The binder covered a largely helical patch of a bacterial flavodoxin-like domain-containing protein, where leucine, methionine and phenylalanine side chains lay among lysines, arginines and histidines, with loops around the rim.

Target sequence: MKTLVTYSTKTGNTKKVAESIAKAIDNAEIKDIAEVSNLDYDLIIVGTWIDKGTADAKALNFIKTIKNKNTAFFFTLGAYPDSQHALDCVENITKLFTENDNKVLGHFLCQGAIDPKLIEMMQTKFGPEHPHGPNPERIKRWADASLHPDETDLNNAYTYFKDLIAKL

The starting design was a helical minibinder of 67 residues: MSPAEQARRFEEMLEEQKDFISPEDLEELRRLYAKGREAIEEHLDRVASSNVLNLFMHMYDKIMGLN

Structure prediction before any mutation:
Amino acid sequence: MKTLVTYSTKTGNTKKVAESIAKAIDNAEIKDIAEVSNLDYDLIIVGTWIDKGTADAKALNFIKTIKNKNTAFFFTLGAYPDSQHALDCVENITKLFTENDNKVLGHFLCQGAIDPKLIEMMQTKFGPEHPHGPNPERIKRWADASLHPDETDLNNAYTYFKDLIAKL
Amino acid sequence: MSPAEQARRFEEMLEEQKDFISPEDLEELRRLYAKGREAIEEHLDRVASSNVLNLFMHMYDKIMGLN
Repeated sequence: MKTLVTYSTKTGNTKKVAESIAKAIDNAEIKDIAEVSNLDYDLIIVGTWIDKGTADAKALNFIKTIKNKNTAFFFTLGAYPDSQHALDCVENITKLFTENDNKVLGHFLCQGAIDPKLIEMMQTKFGPEHPHGPNPERIKRWADASLHPDETDLNNAYTYFKDLIAKL
Repeated sequence: MSPAEQARRFEEMLEEQKDFISPEDLEELRRLYAKGREAIEEHLDRVASSNVLNLFMHMYDKIMGLN
């Protein structure tokens, strides 16, 4: 089964997960979305980071070009994976594929670090009382996300897609 | 703050954001300065993450005295 693992990444987090997934799949090609020249694959796996509750613009535009394919997706986000926000993102991205008659075979998600330079600037420029500033809950979430993707996340992505492929 | 100082502070702000906003988009923001807040926000909404958008507009509003 000829497989494409492709990704859109901002800070490299989504790329790390893509690399782990590609290792789990025999005969997989791994490409940044910008490098994809054709869709001649039996399975297309798309990785994205989350922007405004859905796939980032580069990934979203790429997904719209995929029709009548076996697909799967994965994403990284700053929010906790069991949050309602994460569930909403899964739903929103699934619809992007299914609206073009694609079969979604599965999905994977994990936290990904927010750029430490950006965190520092937000802490410096916002006050703690600002709606987007560093309150205790947000500081903890940023700290938790900064540890991800970790080796457990990468191993879970590997295992998930290894099992997914074995069932095809 | 005087218009001249606002413009200088805006340039300083663009330089601070160079790690998060592409050079092409920084140049576009420079051009959009004359168009005002709505034009700047609309462009950033297309090209920057929500965190960068919120941070940039917060600093912009302070410079322009809109808060």

All structures and binding effects here were computed, and none was measured in a laboratory.

At the start, binder F20, in the loop after helix 1, rested against target K117, L118 and M121. From helix 4, binder N51, V52, L55, H58 and M59 ran along the target surface from L118 to F126. Salt bridges joined binder E16 to target K125 and binder D45 to target K52. Swaps below are always in the binder, and "the template" means the best design so far, on which each variant was built.

E16I+Q17L+F20K rendered the binder less potent in the prediction, and the starting design stayed the template. The variant could not be placed on the target with confidence, so only the old contacts offer clues. Isoleucine could not reproduce E16's salt bridge to target K125, and lysine at 20 would bring a positive charge toward target K117 in place of a hydrophobic ring. Either might have hurt.

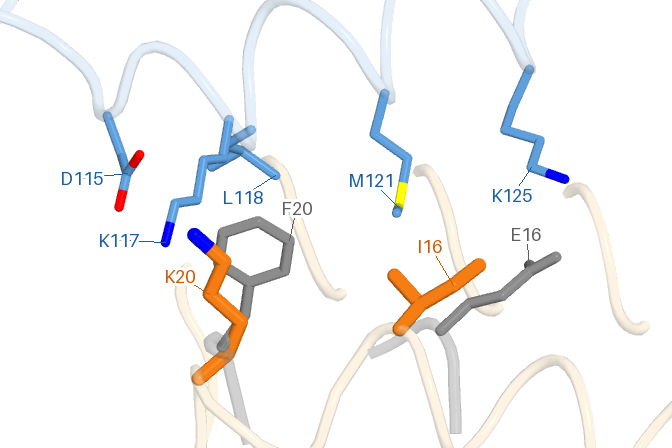
F20K and E16I laid onto the earlier pose near target K117, L118, M121 and K125, with old side chains gray, new ones orange and target residues blue. Each close-up shows one of several predicted models, with close polar atoms joined by dashes; the description keeps to bonds found in a majority of the models.

Versus the template, D45S+V52L+L55E was predicted to bind worse and was dropped. It also lacked a reliable pose. Binder L55 had nestled among target M121, M122, K125 and F126, a mostly greasy setting where a carboxylate would be costly to bury. Serine at 45 also removed the charge that had paired with target K52, so the blame could not be assigned.

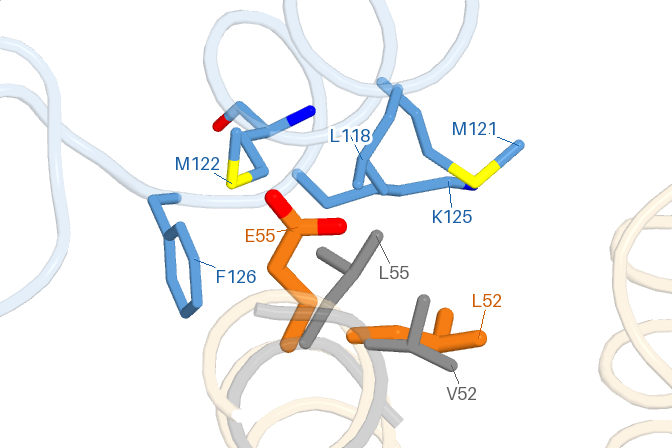
L55E and V52L laid onto the earlier pose, with target L118, M121, M122, K125 and F126.

Carrying F20S+A48E+N54Q, the binder was probably weaker than the template, which was retained. Again the pose was uncertain. Serine is too small and polar to cover target L118 and M121 as F20 had, although the swaps at 48, near target D51 and K52, and at 54, against target H132, may have contributed.

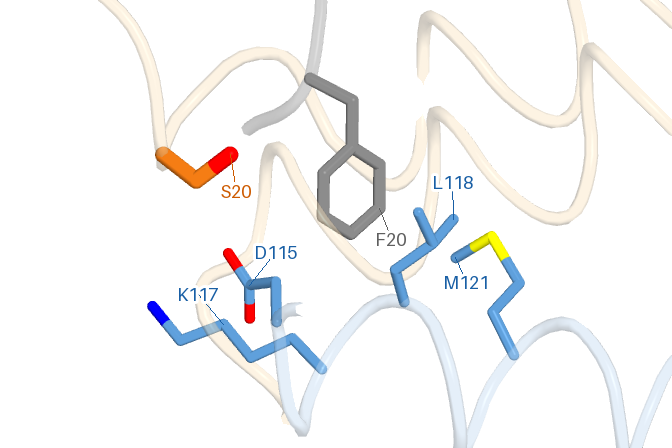
F20S laid onto the earlier pose, facing target D115, K117, L118 and M121.

Incorporating Q17M+N51D was predicted to boost affinity greatly, and this variant became the template. Binder N51 had lain against target L118 and M122. Aspartate, nearly the same shape but negatively charged, stayed against M122 and formed salt bridges with target R138 and R141. The pose shifted: binder D45 let go of target K52, binder S22 settled against that lysine, and binder S49 moved from target W49 to H85. Since position 17 only grazed target M121 before and after, the new charge pairing is the likelier explanation, though it was not tested alone.

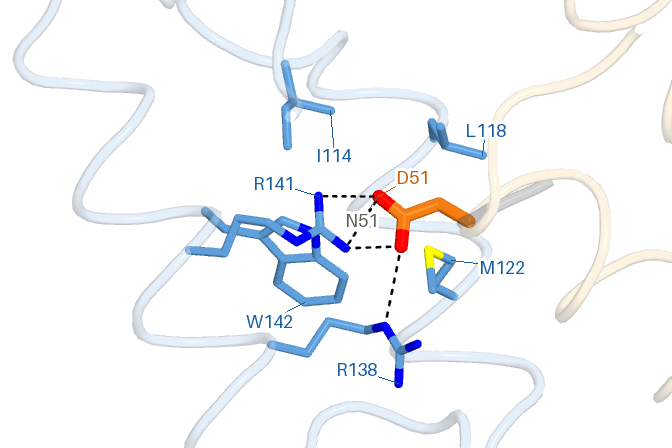
N51D with the old binder laid onto the new pose, among target L118, M122, R138, R141 and W142.

Q6R+M13V+D45E+N54D made the binder more potent in the model and was carried forward. Binder N54 had hydrogen-bonded to target H132, whereas D54 leaned against target R138 and formed a salt bridge with it. Binder S50 gained a backbone hydrogen bond to R138 and binder D51 reached target L118, while binder L55 lost touch with target F126 and binder H58 with target H130. Positions 6 and 13 made no lasting contact and E45 only brushed target D88, so extra negative charge beside the arginine plausibly drove the gain.

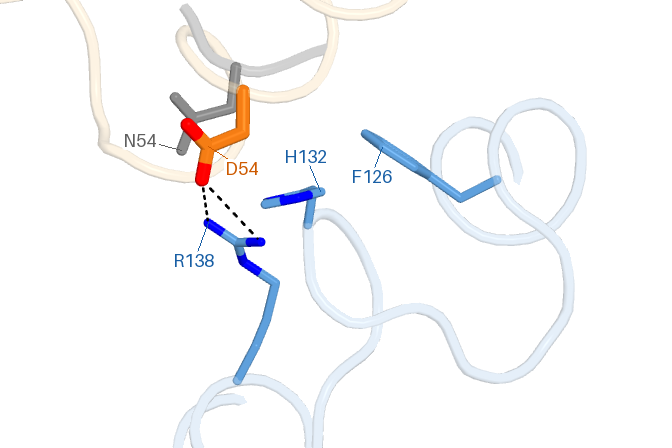
N54D beside target F126, H132 and R138.

Against this template, I21L+A34K+E41A+H58A was predicted to bind far worse and was discarded. Binder H58 had hydrogen-bonded to the backbone of target K125 while lying against K125 and F126. Alanine still touched F126 and now met target H132, but its methyl group cannot make that bond. Binder S50's bond to target R138 also went. The other swapped positions had little or no target contact, making H58A the main suspect.

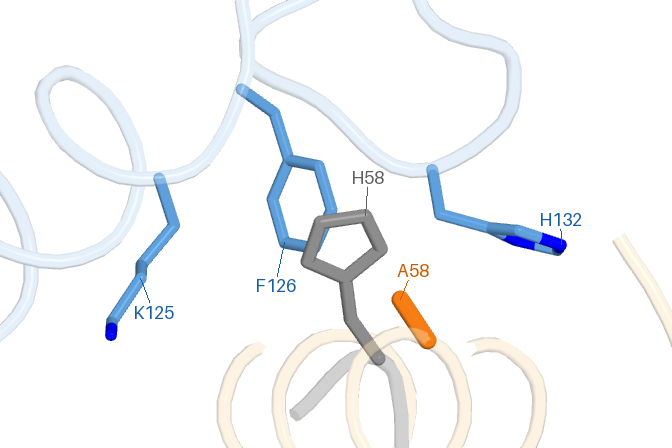
H58A with target K125, F126 and H132.

With E16S+F20L+I21S+S50R, the binder was probably much weaker, so the template stood. Serine at 16 gave up the salt bridge to target K125. Arginine at 50 put a positive charge close to target R138, where S50 had made a backbone hydrogen bond. Leucine at 20 kept the phenylalanine's partners, target K117, L118 and M121, so the contacts pointed more toward electrostatics than toward lost hydrophobic cover.

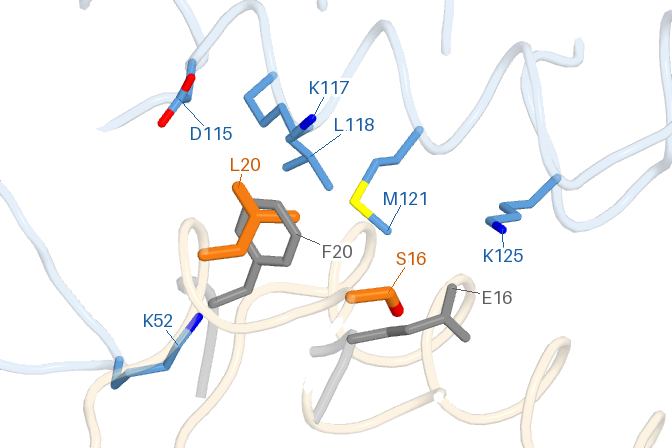
F20L and E16S near target K117, L118, M121 and K125.

Introducing F20G+I21R+S49H was expected to reduce affinity sharply, and it was not kept. No dependable pose emerged. Glycine would leave target L118 and M121 without F20's cover and loosen the loop, arginine at 21 could repel nearby target K52, and histidine at 49 might crowd target H85.

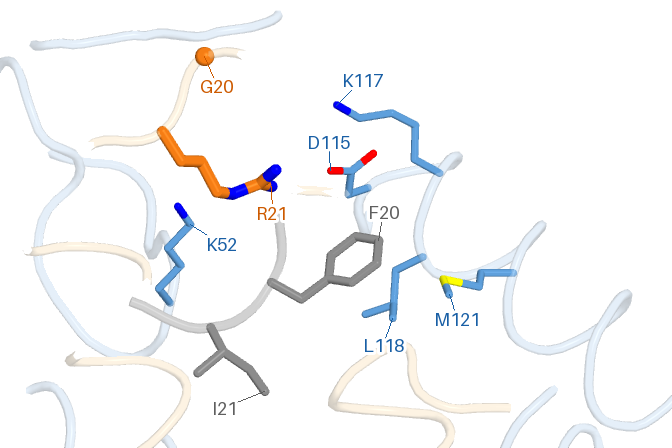
F20G and I21R laid onto the earlier pose, near target K52, K117, L118 and M121.

F20Q+I21Q+S22Q+V52P rendered the binder far less potent in the prediction, leaving the template unchanged. The model could not settle on a placement. Glutamines replaced the loop's hydrophobic F20 and I21, along with the small serine beside target K52. Proline replaced the valine that had touched target L118 and may have altered the start of helix 4.

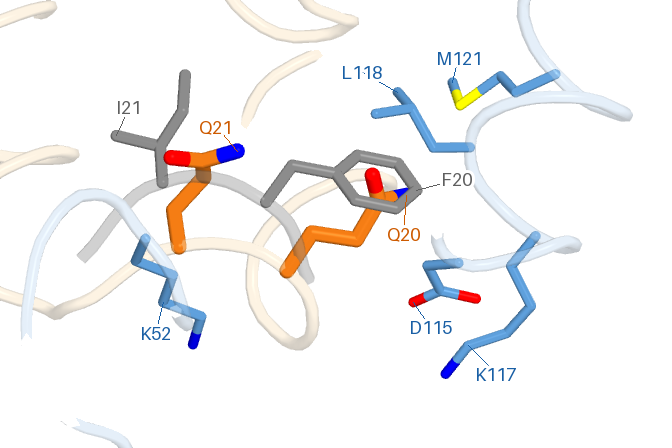
F20Q and I21Q laid onto the earlier pose, near target K52, K117, L118 and M121.

Compared with the template, K18R+E45Q+L53I was predicted to bind better and took its place. The contacts did not explain why. Binder R18 kept the backbone hydrogen bond that K18 had made to target K52, position 45 still only skimmed target D88, and position 53 had no consistent partner. Removing a negative charge near D88 may have eased some repulsion, but that is conjecture.

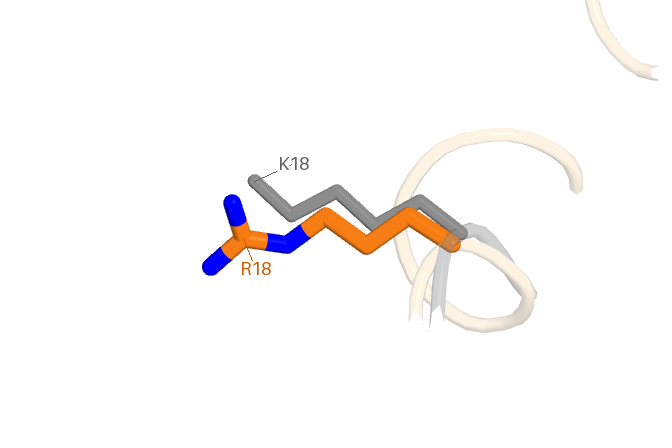
K18R, with no target residue close enough to be drawn.

Carrying E16S+F20A+R46I+D51E, the binder was probably far weaker than the new template and was set aside. Its pose was unresolved. By this stage binder D51 touched target L118 and M122, paired with R138 and R141, and hydrogen-bonded to W142. Glutamate keeps the charge but may be too long for so snug a site. With E16's charge and F20's ring removed as well, this was no clean test of length.

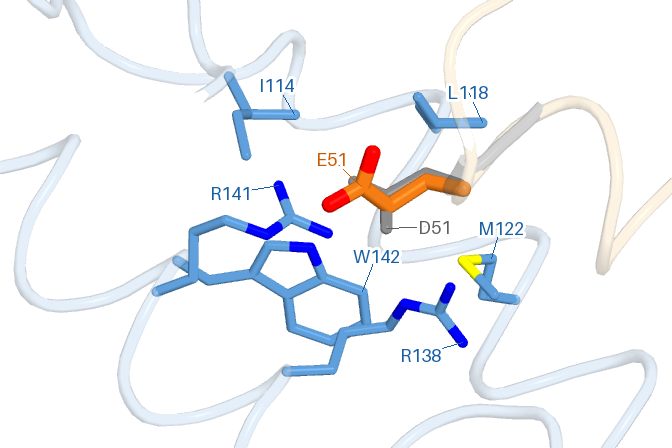
D51E laid onto the earlier pose, among target L118, M122, R138, R141 and W142.

Incorporating A48S+H58Q was predicted to reduce affinity, and the template stayed. Glutamine preserved H58's hydrogen bond to the backbone of target K125 and its contact with target F126, but no longer lay against K125. Position 48 remained at the fringe of target H85. Gains elsewhere, such as binder M59 reaching target M121, did not compensate. Together with the alanine variant, this suggested that the histidine ring's shape mattered as well as its hydrogen bond.

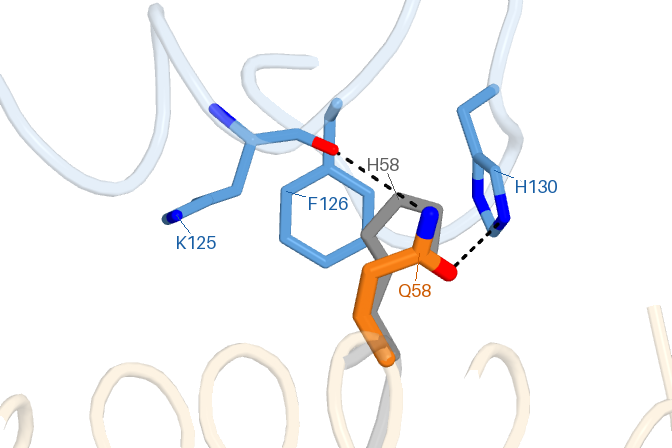
H58Q beside target K125, F126 and H130.

V47I+V52F left the binder much less potent in the model and was rejected. Both swaps added bulk, yet phenylalanine at 52 only grazed target L118, which valine had sat firmly against. Isoleucine at 47 drifted from target K52 and G53 toward D88. Binder D51 lost L118, and binder R18 lost its bond to K52. The larger side chains may have wedged the surfaces apart.

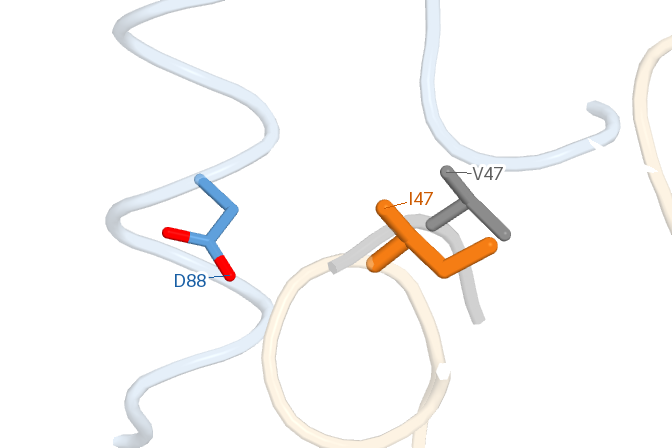
V47I near target D88.

Relative to the template, S49Y+D51L was predicted to bind far worse and went no further. Leucine at 51 kept contact with target L118 but forfeited the interactions with target M122, R138, R141 and W142. Binder S50 and D54 also loosened their hold on R138. Tyrosine at 49 left target H85 for target W49 and L118, but this hydrophobic contact apparently could not replace the charged network.

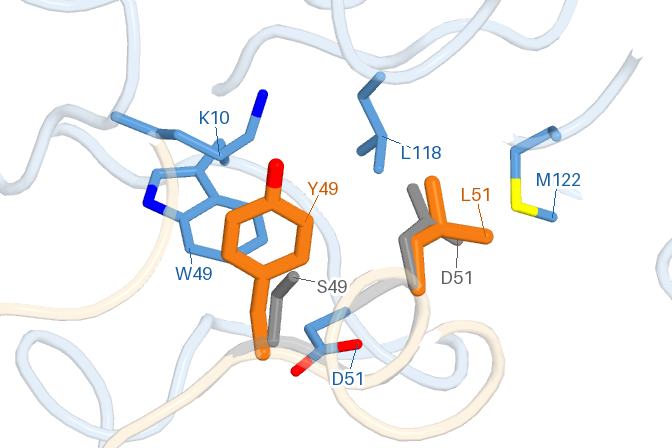
D51L and S49Y with the old binder laid onto the new pose, near target W49, L118 and M122.

With I21L+V47A+D54E, the binder was probably weaker, and the template was kept. Binder E54 made only glancing contact with target M122, F126, H132 and R138. The salt bridge to R138 disappeared, as did binder S50's backbone bond to it. Positions 21 and 47 stayed peripheral. Because the charge was unchanged, aspartate's shorter reach seems to have suited the arginine better.

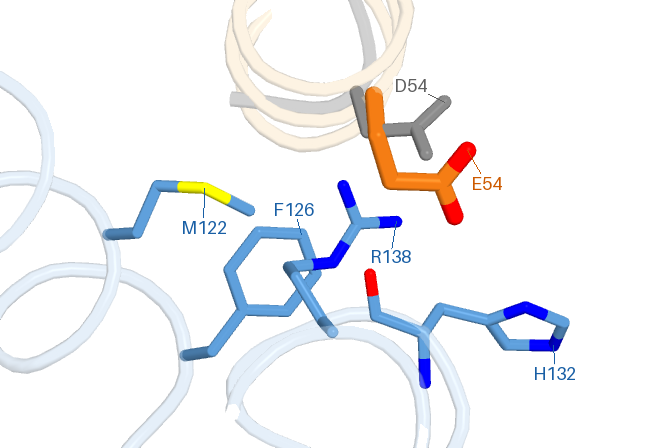
D54E with target M122, F126, H132 and R138.

Adding I21V+V47A+M59F+K62E was expected to lower affinity greatly, and it was not adopted. Phenylalanine at 59 kept methionine's contact with target K125 and added target M121, but binder E16 lost its salt bridge to K125, perhaps because the ring disturbed the lysine. Binder E62 formed no replacement. Binder S50's bond to target R138 was lost too, while positions 21 and 47 hardly changed their contacts.

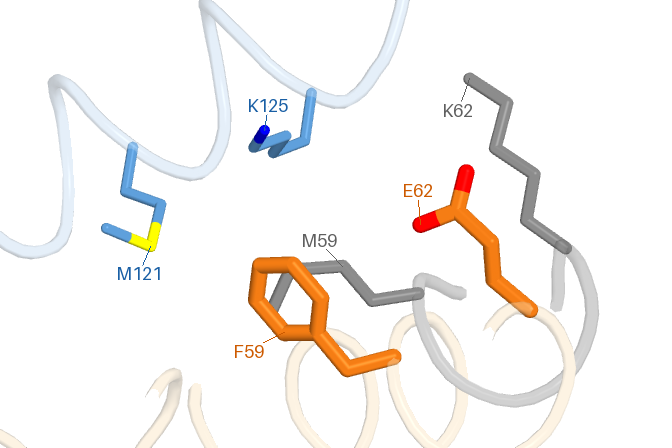
M59F and K62E near target M121 and K125.

D19S+I21V+S49D+D51L rendered the binder far less potent in the prediction and was not carried forward. Serine at 19 lost the salt bridge to target K117. Leucine at 51 met target I114 and L118, once more abandoning the arginines and W142. Binder D49 found a salt bridge with target K10 and contact with target W49, but the backbone bonds from binder R18 to target K52 and binder S50 to target R138 vanished. A new ion pair elsewhere did not appear to offset these losses.

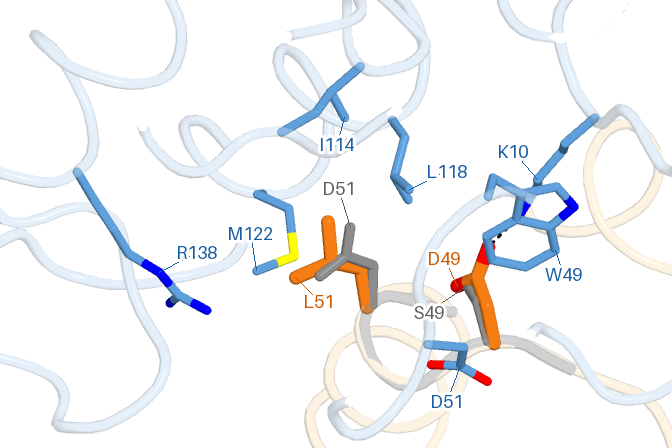
D51L and S49D with the old binder laid onto the new pose, near target K10, W49, I114, L118 and R138.

The best design overall was therefore the template established by K18R+E45Q+L53I. It differed from the start by Q6R+M13V+Q17M+K18R+E45Q+N51D+L53I+N54D, had a confidently modelled interface, and was predicted to bind far better.

Final sequence: MSPAERARRFEEVLEEMRDFISPEDLEELRRLYAKGREAIEEHLQRVASSDVIDLFMHMYDKIMGLN

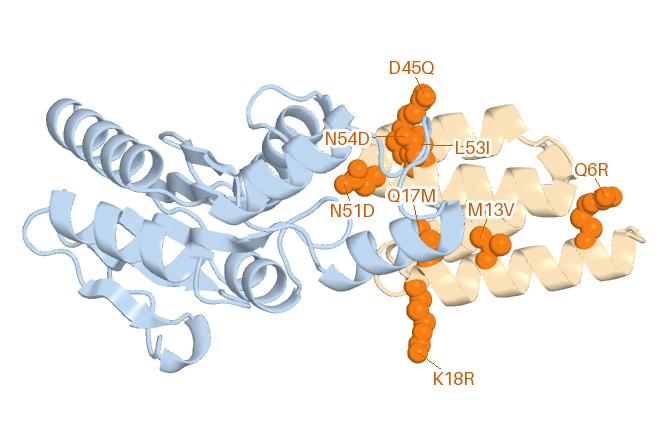
The final complex, with the target pale blue, the binder pale orange and side chains that differ from the start as orange spheres.

Since swaps always came in groups, the preferences at single positions remain inferences. The predictions most clearly favored short acidic side chains at the start of binder helix 4: D51 facing target R138, R141 and W142, and D54 facing R138, with S50 adding a backbone hydrogen bond. They favored hydrophobic cover over target L118, M121 and M122, supplied by binder F20, a compact V52 and L55. Around that core, they favored binder E16 and D19 paired with target K125 and K117, binder H58 bonded to the K125 backbone and resting against F126, and a flexible binder M59 alongside K125.

The predictions disfavored variants with positive charge beside target R138, leucine at binder position 51, or the longer glutamate at 51 or 54. The same went for those with small or polar residues at 20, a charge at 55, added bulk at 52 or 59, or a replacement for the histidine at 58.